A lysine on one strand, with acidic and hydrophobic residues close by, marks the binding site on the target, a DUF2203 family protein from the Nitrospinae/Tectomicrobia group. The binder is a nanobody. All structures and binding effects here are computed, not measured.

Target sequence: MSKKYFTVEEANRLLPEIIPILRRLMRLHRSISTIAPREVKRLARSRAQNGGSAQGNRYLHDYRQFRSWLLRLQEMGVLLKDVEQGLIDFPHLREGREVYLCWQLGEKGITYWHEIHAGYAGRQPL

Starting nanobody: EVQLVESGGGVVQPGGSLRLSCVASRIISSTSDIAWYRQTPGNQRDWLATIQYYGPPKYADSVKGRFTVSRDNAKNTVYLQMNSLRPEDTALYYCRDQNRGYWGQGTLVTVSS

Predicted structure:
Amino acid sequence: MSKKYFTVEEANRLLPEIIPILRRLMRLHRSISTIAPREVKRLARSRAQNGGSAQGNRYLHDYRQFRSWLLRLQEMGVLLKDVEQGLIDFPHLREGREVYLCWQLGEKGITYWHEIHAGYAGRQPL
Amino acid sequence: EVQLVESGGGVVQPGGSLRLSCVASRIISSTSDIAWYRQTPGNQRDWLATIQYYGPPKYADSVKGRFTVSRDNAKNTVYLQMNSLRPEDTALYYCRDQNRGYWGQGTLVTVSS
């Protein structure tokens, strides 16, 4: 099991690649979330019995795409913390201990960190 | 506005079990890391466990193996299953939305004979 720890510079260099992935995840999440959980069950049954519907096929396509892009982000070693707020963390070593570098979509670069257990709400300036 | 409400606290004998619930008023809990803390009088709140948005749950060493955190997104609820309870587990238990910083009001757990 290999764990990637990022320097601030390494994390900043990845942001241009991360941003389009994150924007796609946010769009796909919004699309998926317009379908109520009860409707998801109905759409799955319709697909099994009737070959699906346009709404059901779109939902499944978007869900598969979401999972694919999420895997891509995870393979880079990046932690998705809130898809609605565009929030990600990067594992980082600070004075010999693991912390998270914290970045939210719209911020210019990596300028915050937090303890693993504190979350975005507990982030501190670098 | 998001409110977090803990429930399931009570009095239990040593070795017993309790399941705490943390219910969020909005779906925010389904996209946030949610953590459990506890507090004894005169002390700071101690972190116990976190259920991540994506990723495995994490536990403090003091509760690992005895406590299990889980999530039911359909109900906007996070659970803390507490087994093999000890008198030192007596505390006020809180849940917290780690992304937004909201705390619940707490639920009291008392472990005594």
């Amino acid at each position: 099991m290999s764990k990637k720890y990022f320097t601030v510079e390494e994390a900043n260099r990845l942001l241009p690649e991360i941003i389009p992935i994150l924007r796609r995840l946010m769009r796909l999440h919004r699309s998926i979330s317009t379908i109520a959980p009860r409707e998801v069950k109905r759409l799955a049954r319709s697909r099994a019995q009737n070959g699906g519907s346009a709404q059901g096929n779109r939902y499944l396509h978007d869900y598969r795409q979401f999972r694919s892009w999420l895997l891509r982000l995870q393979e880079m070693g990046v932690l998705l913390k809130d898809v609605e707020q565009g929030l990600i963390d990067f594992p980082h070593l600070r004075e010999g201990r693991e912390v998270y570098l914290c970045w939210q979509l719209g911020e210019k670069g990596i300028t915050y960190w937090h303890e693993i257990h504190a979350g975005y709400a507990g982030r501190q300036p670098l | 506005e998001v409110q977090l409400v803990e429930s399931g606290g009570g009095v239990v004998q040593p070795g017993g079990s309790l399941r705490l619930s943390c219910v969020a008023s909005r779906i925010i809990s389904s996209t946030s890391d949610i953590a459990w803390y506890r507090q004894t009088p005169g002390n700071q709140r101690d972190w116990l466990a976190t259920i991540q948005y994506y990723g495995p749950p994490k536990y403090a060493d003091s509760v690992k193996g005895r406590f299990t955190v889980s999530r039911d997104n359909a109900k906007n609820t996070v659970y803390l299953q507490m087994n093999s309870l000890r008198p030192e587990d007596t505390a006020l238990y809180y849940c917290r939305d780690q992304n937004r910083g909201y705390w619940g009001q707490g639920t009291l757990v008392t472990v005594s004979s």

Numbering is sequential along each chain, not by an antibody scheme. The lysine is target K81, initially met by binder D33 and Q52. Binder CDR2 lies against target F66, L70 and L80, while CDR3 follows the target loop from H117 to A121. Each candidate edits the incumbent, the best binder so far, and is compared with it.

## Candidate 1

N99W + R100L alters CDR3, where N99 hydrogen-bonds to target D82 and packs against L87, and R100 grazes target D82, Q85 and A121. The computed verdict is a large loss. No reliable pose emerges; tryptophan may be too bulky, though either edit could be responsible.

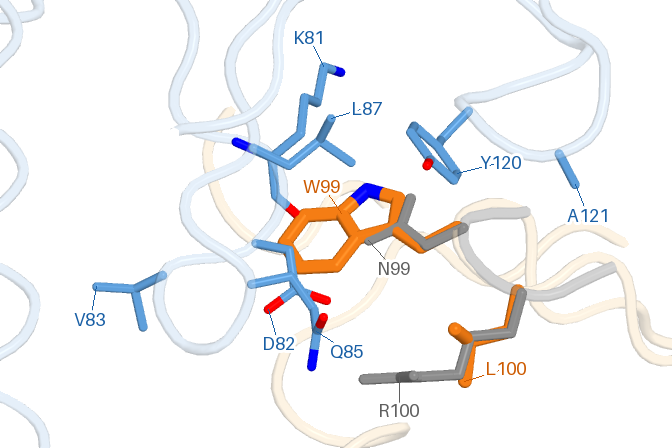
N99W + R100L is laid onto the earlier pose near target D82 and L87, with old side chains gray, new ones orange and target residues blue. Here and below, any dashes link polar atoms that lie close in one sampled model; some don't hold up in repeat predictions, and the text doesn't count them.

## Candidate 2

N99D + G101D replaces the same asparagine and a CDR3 glycine that brushes target A121. The predicted change in binding is a steep decrease. The complex cannot be placed confidently, perhaps because D99 would face the like charge of target D82.

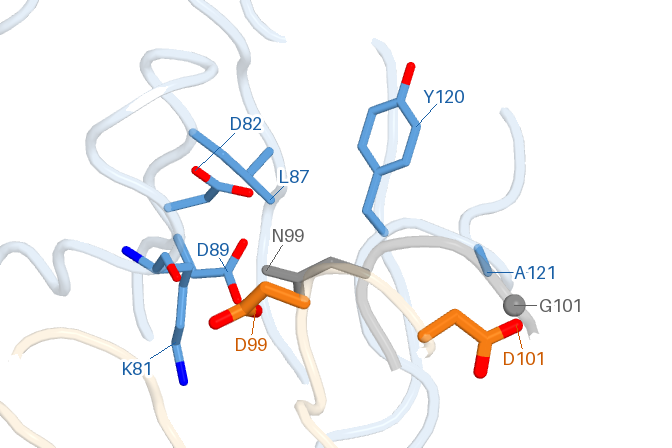
N99D + G101D is shown with target D82, L87 and A121.

## Candidate 3

Q98D changes a CDR3 glutamine that hydrogen-bonds to the target backbone at H117 and pairs its own backbone with target Y120 and A121. The edit greatly loosens modelled binding, leaving no dependable pose. Aspartate is shorter and cannot donate a side-chain hydrogen bond, which may undo the H117 link.

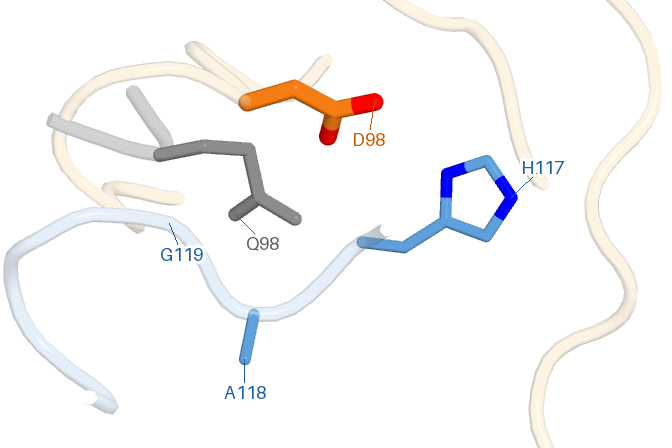
Q98D is shown with target H117, A118 and G119.

## Candidate 4

T31R + R100G replaces a CDR1 threonine resting on target E84, along with the lightly engaged R100. With both introduced, predicted affinity falls sharply. The pose is unresolved, so crowding at 31 and a looser CDR3 both remain possible causes.

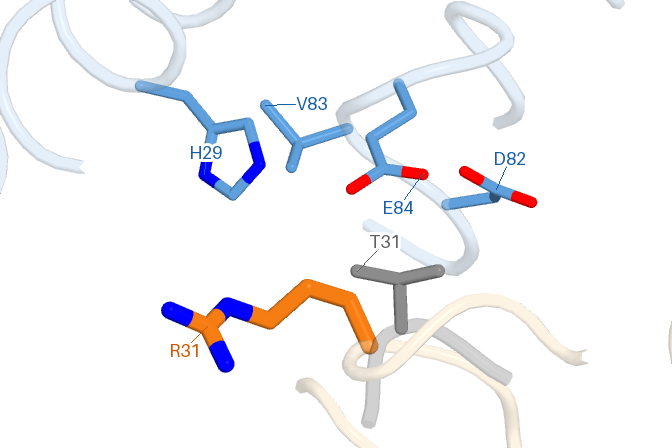
T31R is shown with target D82, V83 and E84.

## Candidate 5

I28K + D33E alters CDR1, where I28 has no stable target contact and D33 forms a salt bridge with target K81. Set against the incumbent, predicted binding is superior, and both edits are carried forward. K28 makes no lasting contact, E33 keeps the bridge, and binder T31 gains packing on target V83. Glutamate's extra reach may let the loop settle, although neither edit is isolated here.

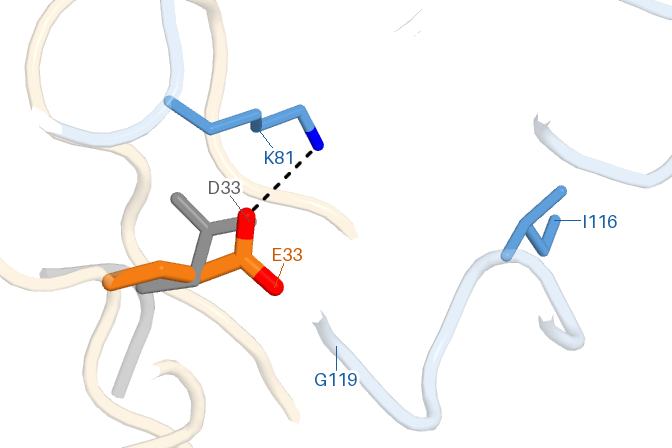
D33E is shown with target K81, I116 and G119.

## Candidate 6

K58R changes a CDR2 lysine that hydrogen-bonds to target Y100 and lies near the like-charged target K3. The computed verdict is neutral, and the incumbent stays. R58 remains near K3 and loses the hydrogen bond, while binder Q52 packs against target K81, possibly compensating.

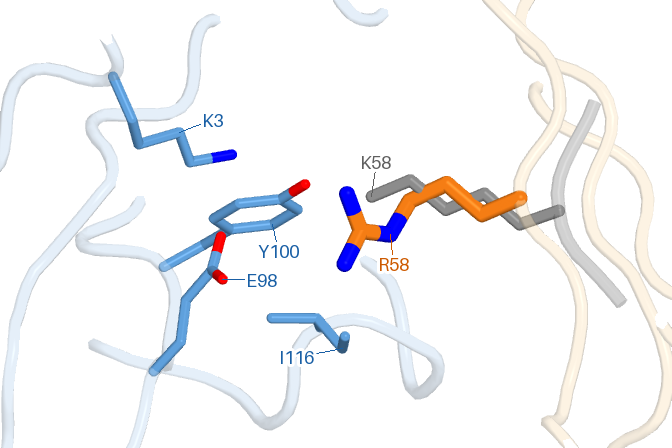
K58R is shown with target K3, Y100 and I116.

## Candidate 7

E33Y replaces the glutamate bridging to target K81. The predicted change in binding is a decrease. Y33 packs against target K81, L87 and G119, and binder Y53 gains contacts with target H29, F66 and L80. These apparently fail to repay the loss of the salt bridge and of binder T31's hydrogen bond to target D82.

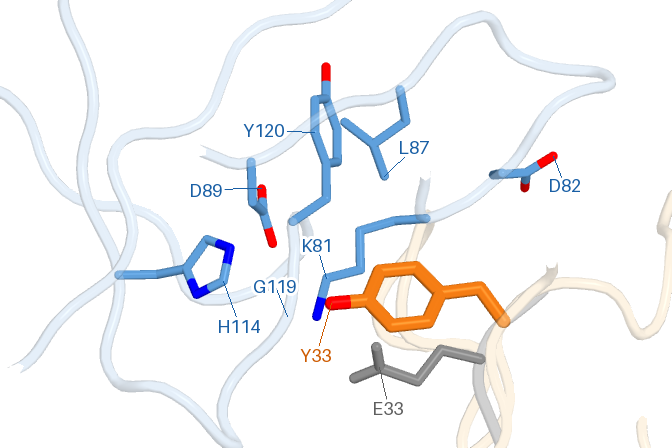
E33Y is shown with target K81, L87 and G119.

## Candidate 8

E33W + N99V replaces the polar partners of target K81 and D82. The pair preserves modelled binding without displacing the incumbent. W33 packs against target K81, H114, G119 and Y120, V99 against target D82 and L87, and binder Y53 against target L80 and V83. Binder T31 loses its bond to D82. Sufficient packing can apparently substitute for polar contacts, though the edits' shares are unknown.

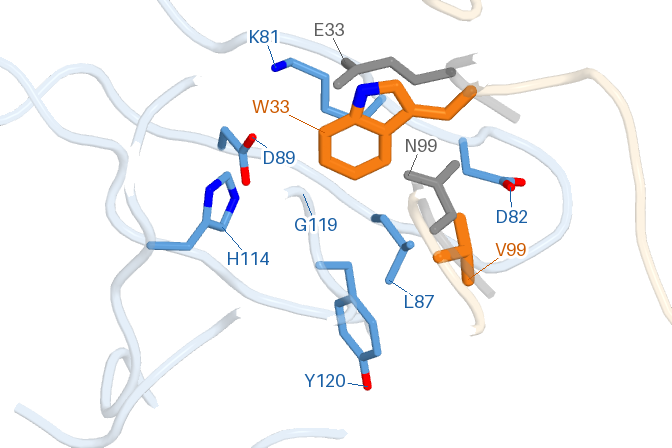
E33W + N99V is shown with target K81, D82, L87 and Y120.

## Candidate 9

N99Q lengthens the amide that contacts target D82 and L87. With it introduced, predicted affinity falls. Q99 only skims target D82, Y120 and A121, and binder T31 also loses its bond to D82. The extra methylene probably carries the amide past its partner.

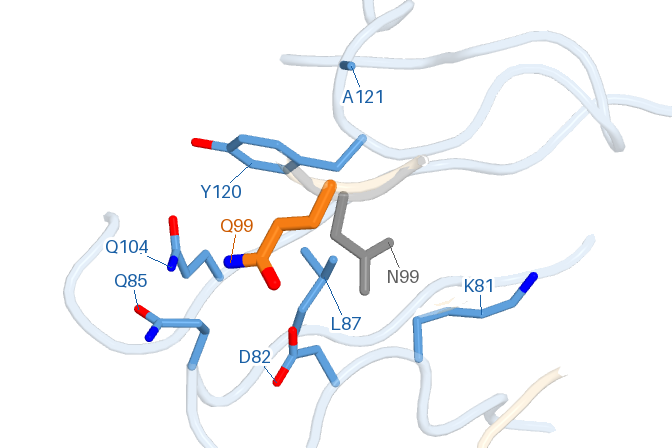
N99Q is shown with target D82, L87 and Y120.

## Candidate 10

R100D reverses a CDR3 charge at the fringe of target D82, Q85 and A121. Predicted binding proves superior, and this candidate becomes the incumbent. D100 merely brushes A121, but binder S29 now hydrogen-bonds to target D82 and E84 and packs against Q85. Charge pairing does not explain a gain beside these acids; removing arginine may instead make room for CDR1.

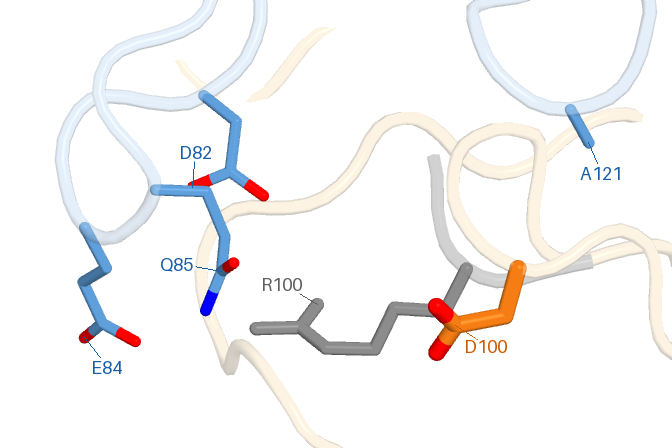
R100D is shown with target D82, E84, Q85 and A121.

## Candidate 11

E33D restores the shorter acid opposite target K81. The computed verdict is a large loss. The salt bridge survives and binder Q52 gains a bond to K81, but binder S29 and S30 lose contacts with target D82, E84 and Q85. Length thus seems to matter for positioning CDR1, suggesting that D33E contributed to the earlier gain.

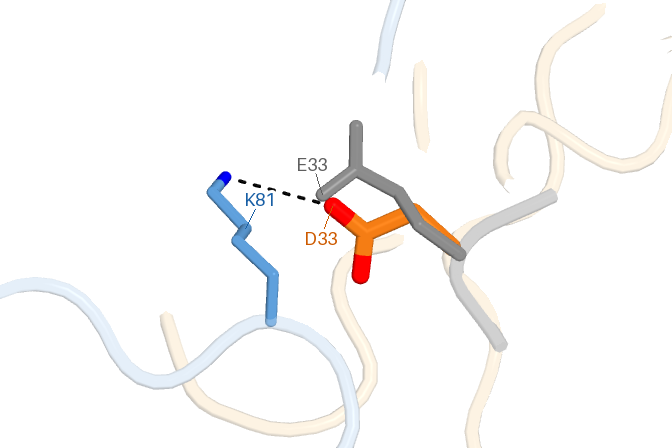
E33D is shown with target K81.

## Candidate 12

N99Q recurs, now beside D100, with N99 still contacting target D82 and L87. The predicted change in binding is again a decrease. Q99 packs against target Q85 and Y120 instead, consistent with a side chain too long to bond with D82.

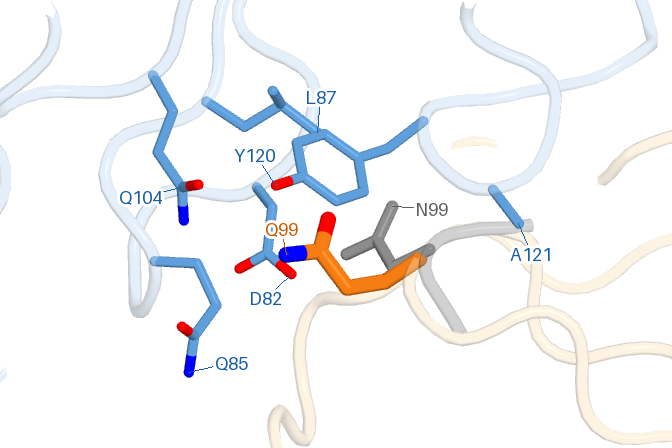
N99Q is shown with target D82, Q85, L87 and Y120.

## Candidate 13

S29G + G101F replaces the serine engaging target D82, E84 and Q85 and the glycine near target A121. Together they greatly loosen modelled binding. No trustworthy pose remains to distinguish the missing hydroxyl from the added bulk.

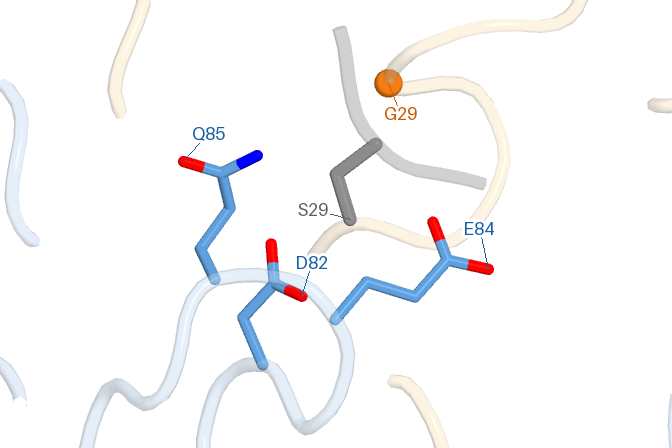
S29G is laid onto the earlier pose beside target D82, E84 and Q85.

## Candidate 14

T31N changes a threonine that hydrogen-bonds to target D82 and the E84 backbone and packs against V83 and E84. With it introduced, predicted affinity drops steeply. N31 keeps the backbone bond but loses the D82 bond and V83 packing, and binder Y54 loses a bond to target H29. Threonine's compact pairing of hydroxyl and methyl probably suits this partly polar spot.

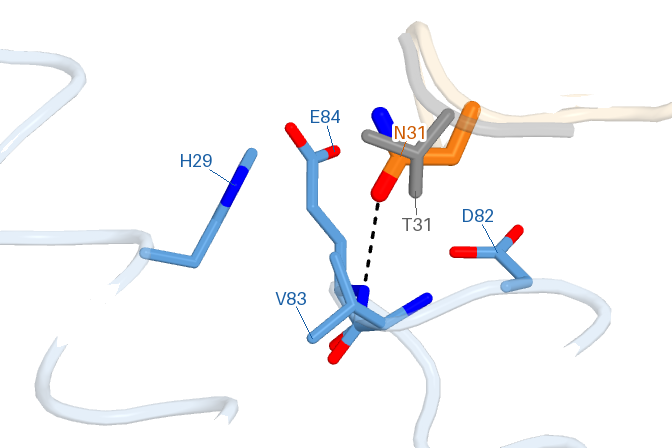
T31N is shown with target H29, D82, V83 and E84.

## Candidate 15

G55Q adds a side chain at a CDR2 position with no persistent target contact. Against the incumbent, predicted binding is superior, and the edit is kept. Q55 packs against target L79 and hydrogen-bonds to the L80 backbone, while binder Q52 bonds to target K81. Engaging this strand apparently outweighs losing binder Y54's bond to target H29 and some packing by binder N99.

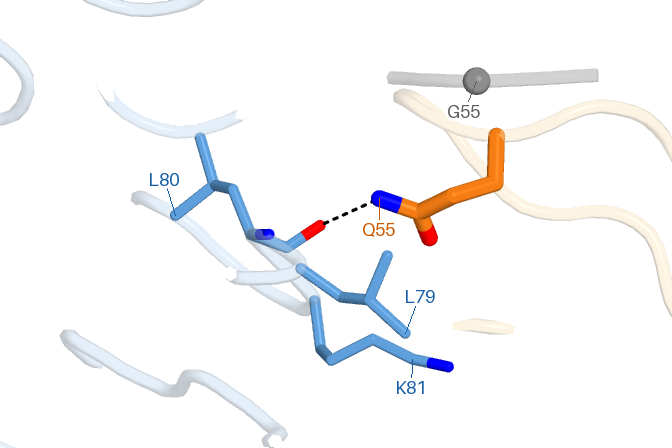
G55Q is shown with target L79, L80 and K81.

## Candidate 16

S29L + Y54Q replaces the serine contacting target D82 and Q85 and the CDR2 tyrosine lying on target F66, L80 and V83. The computed verdict is a large loss, with no convincing pose. Either edit could be mismatched: one puts a hydrocarbon beside an acid, the other an amide on a hydrophobic patch.

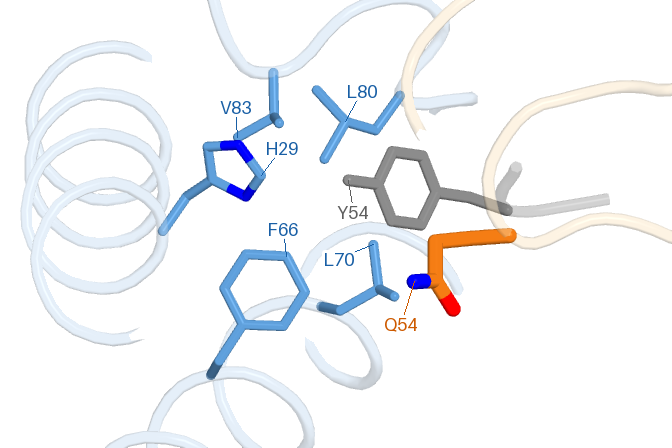
Y54Q is shown with target F66, L70, L80 and V83.

## Candidate 17

Q52K changes the CDR2 glutamine hydrogen-bonded to target K81. The predicted change in binding is a steep decrease. No pose is well defined, plausibly because a hydrogen-bond acceptor gives way to a charge that repels K81.

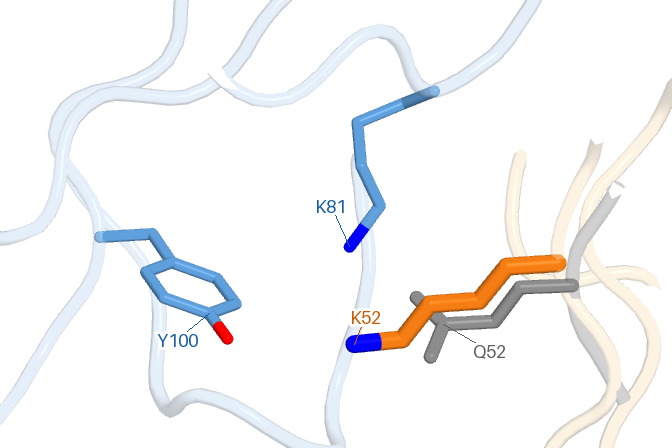
Q52K is shown with target K81 and Y100.

## Candidate 18

N99R + G101Y enlarges the CDR3 residues bonding to target D82 and grazing target A121. The pair greatly loosens modelled binding. R99 engages target Q85 and Y120, and Y101 packs against A121, but binder S29 and S30 lose contacts with target D82, E84 and Q85. The added bulk may displace CDR1.

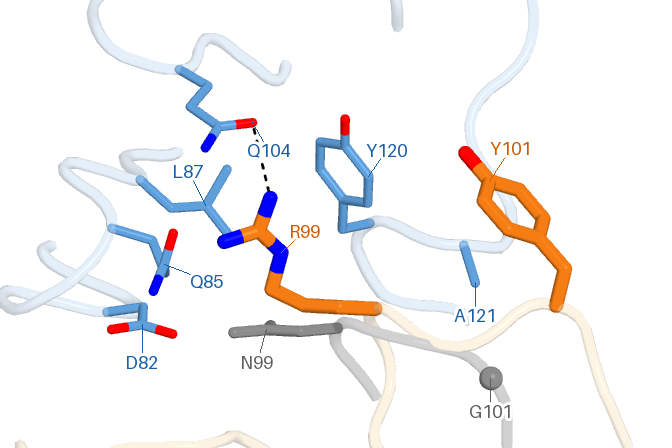
N99R + G101Y is shown with target D82, Q85, Y120 and A121.

## Candidate 19

Q55G + G101D removes the side chain contacting target L79 and L80 and replaces the glycine near target A121. With both introduced, predicted affinity falls sharply. G55 loses the strand contacts, while D101 packs against A121 and binder T31 and N99 gain contacts. Undoing G55Q likely accounts for part of the loss; the share of G101D is unknown.

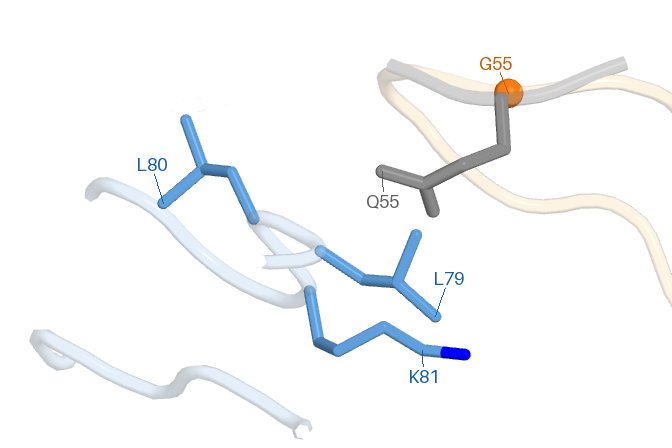
Q55G is shown with target L79, L80 and K81.

## The resulting design

The best design is candidate 15, carrying I28K + D33E + G55Q + R100D. Its modelled interface is confident, and its predicted binding is far better than the start's.

Final nanobody: EVQLVESGGGVVQPGGSLRLSCVASRIKSSTSEIAWYRQTPGNQRDWLATIQYYQPPKYADSVKGRFTVSRDNAKNTVYLQMNSLRPEDTALYYCRDQNDGYWGQGTLVTVSS

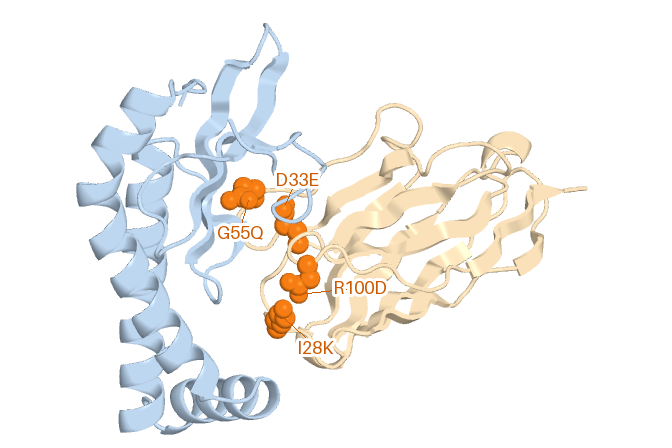
The whole final complex is shown with the target pale blue, the binder pale orange and side chains differing from the start as orange spheres.

Opposite target K81, the predictions favor glutamate at binder 33 and glutamine at 52, and disfavor a shorter acid at 33 or lysine at 52. Tryptophan at 33 breaks even when paired with valine at 99. Along target D82 to Q85, they favor small hydrogen-bonding side chains: binder S29, S30, T31 and N99. Aspartate is preferred to arginine at binder 100, probably indirectly.

The modelled interface also rests on binder Y54 covering the target's hydrophobic patch, Q55 reaching the target strand at L79 and L80, and Q98 bonding to the target backbone at H117. Binder Y37, W47 and R96 contact that same loop but are untested, and 58 accepts lysine or arginine. The predictions argue against aspartate at 98, asparagine at 31 and long side chains at 99. Every candidate replacing binder G101 fares far worse, though always alongside another edit, so glycine is the cautious choice there.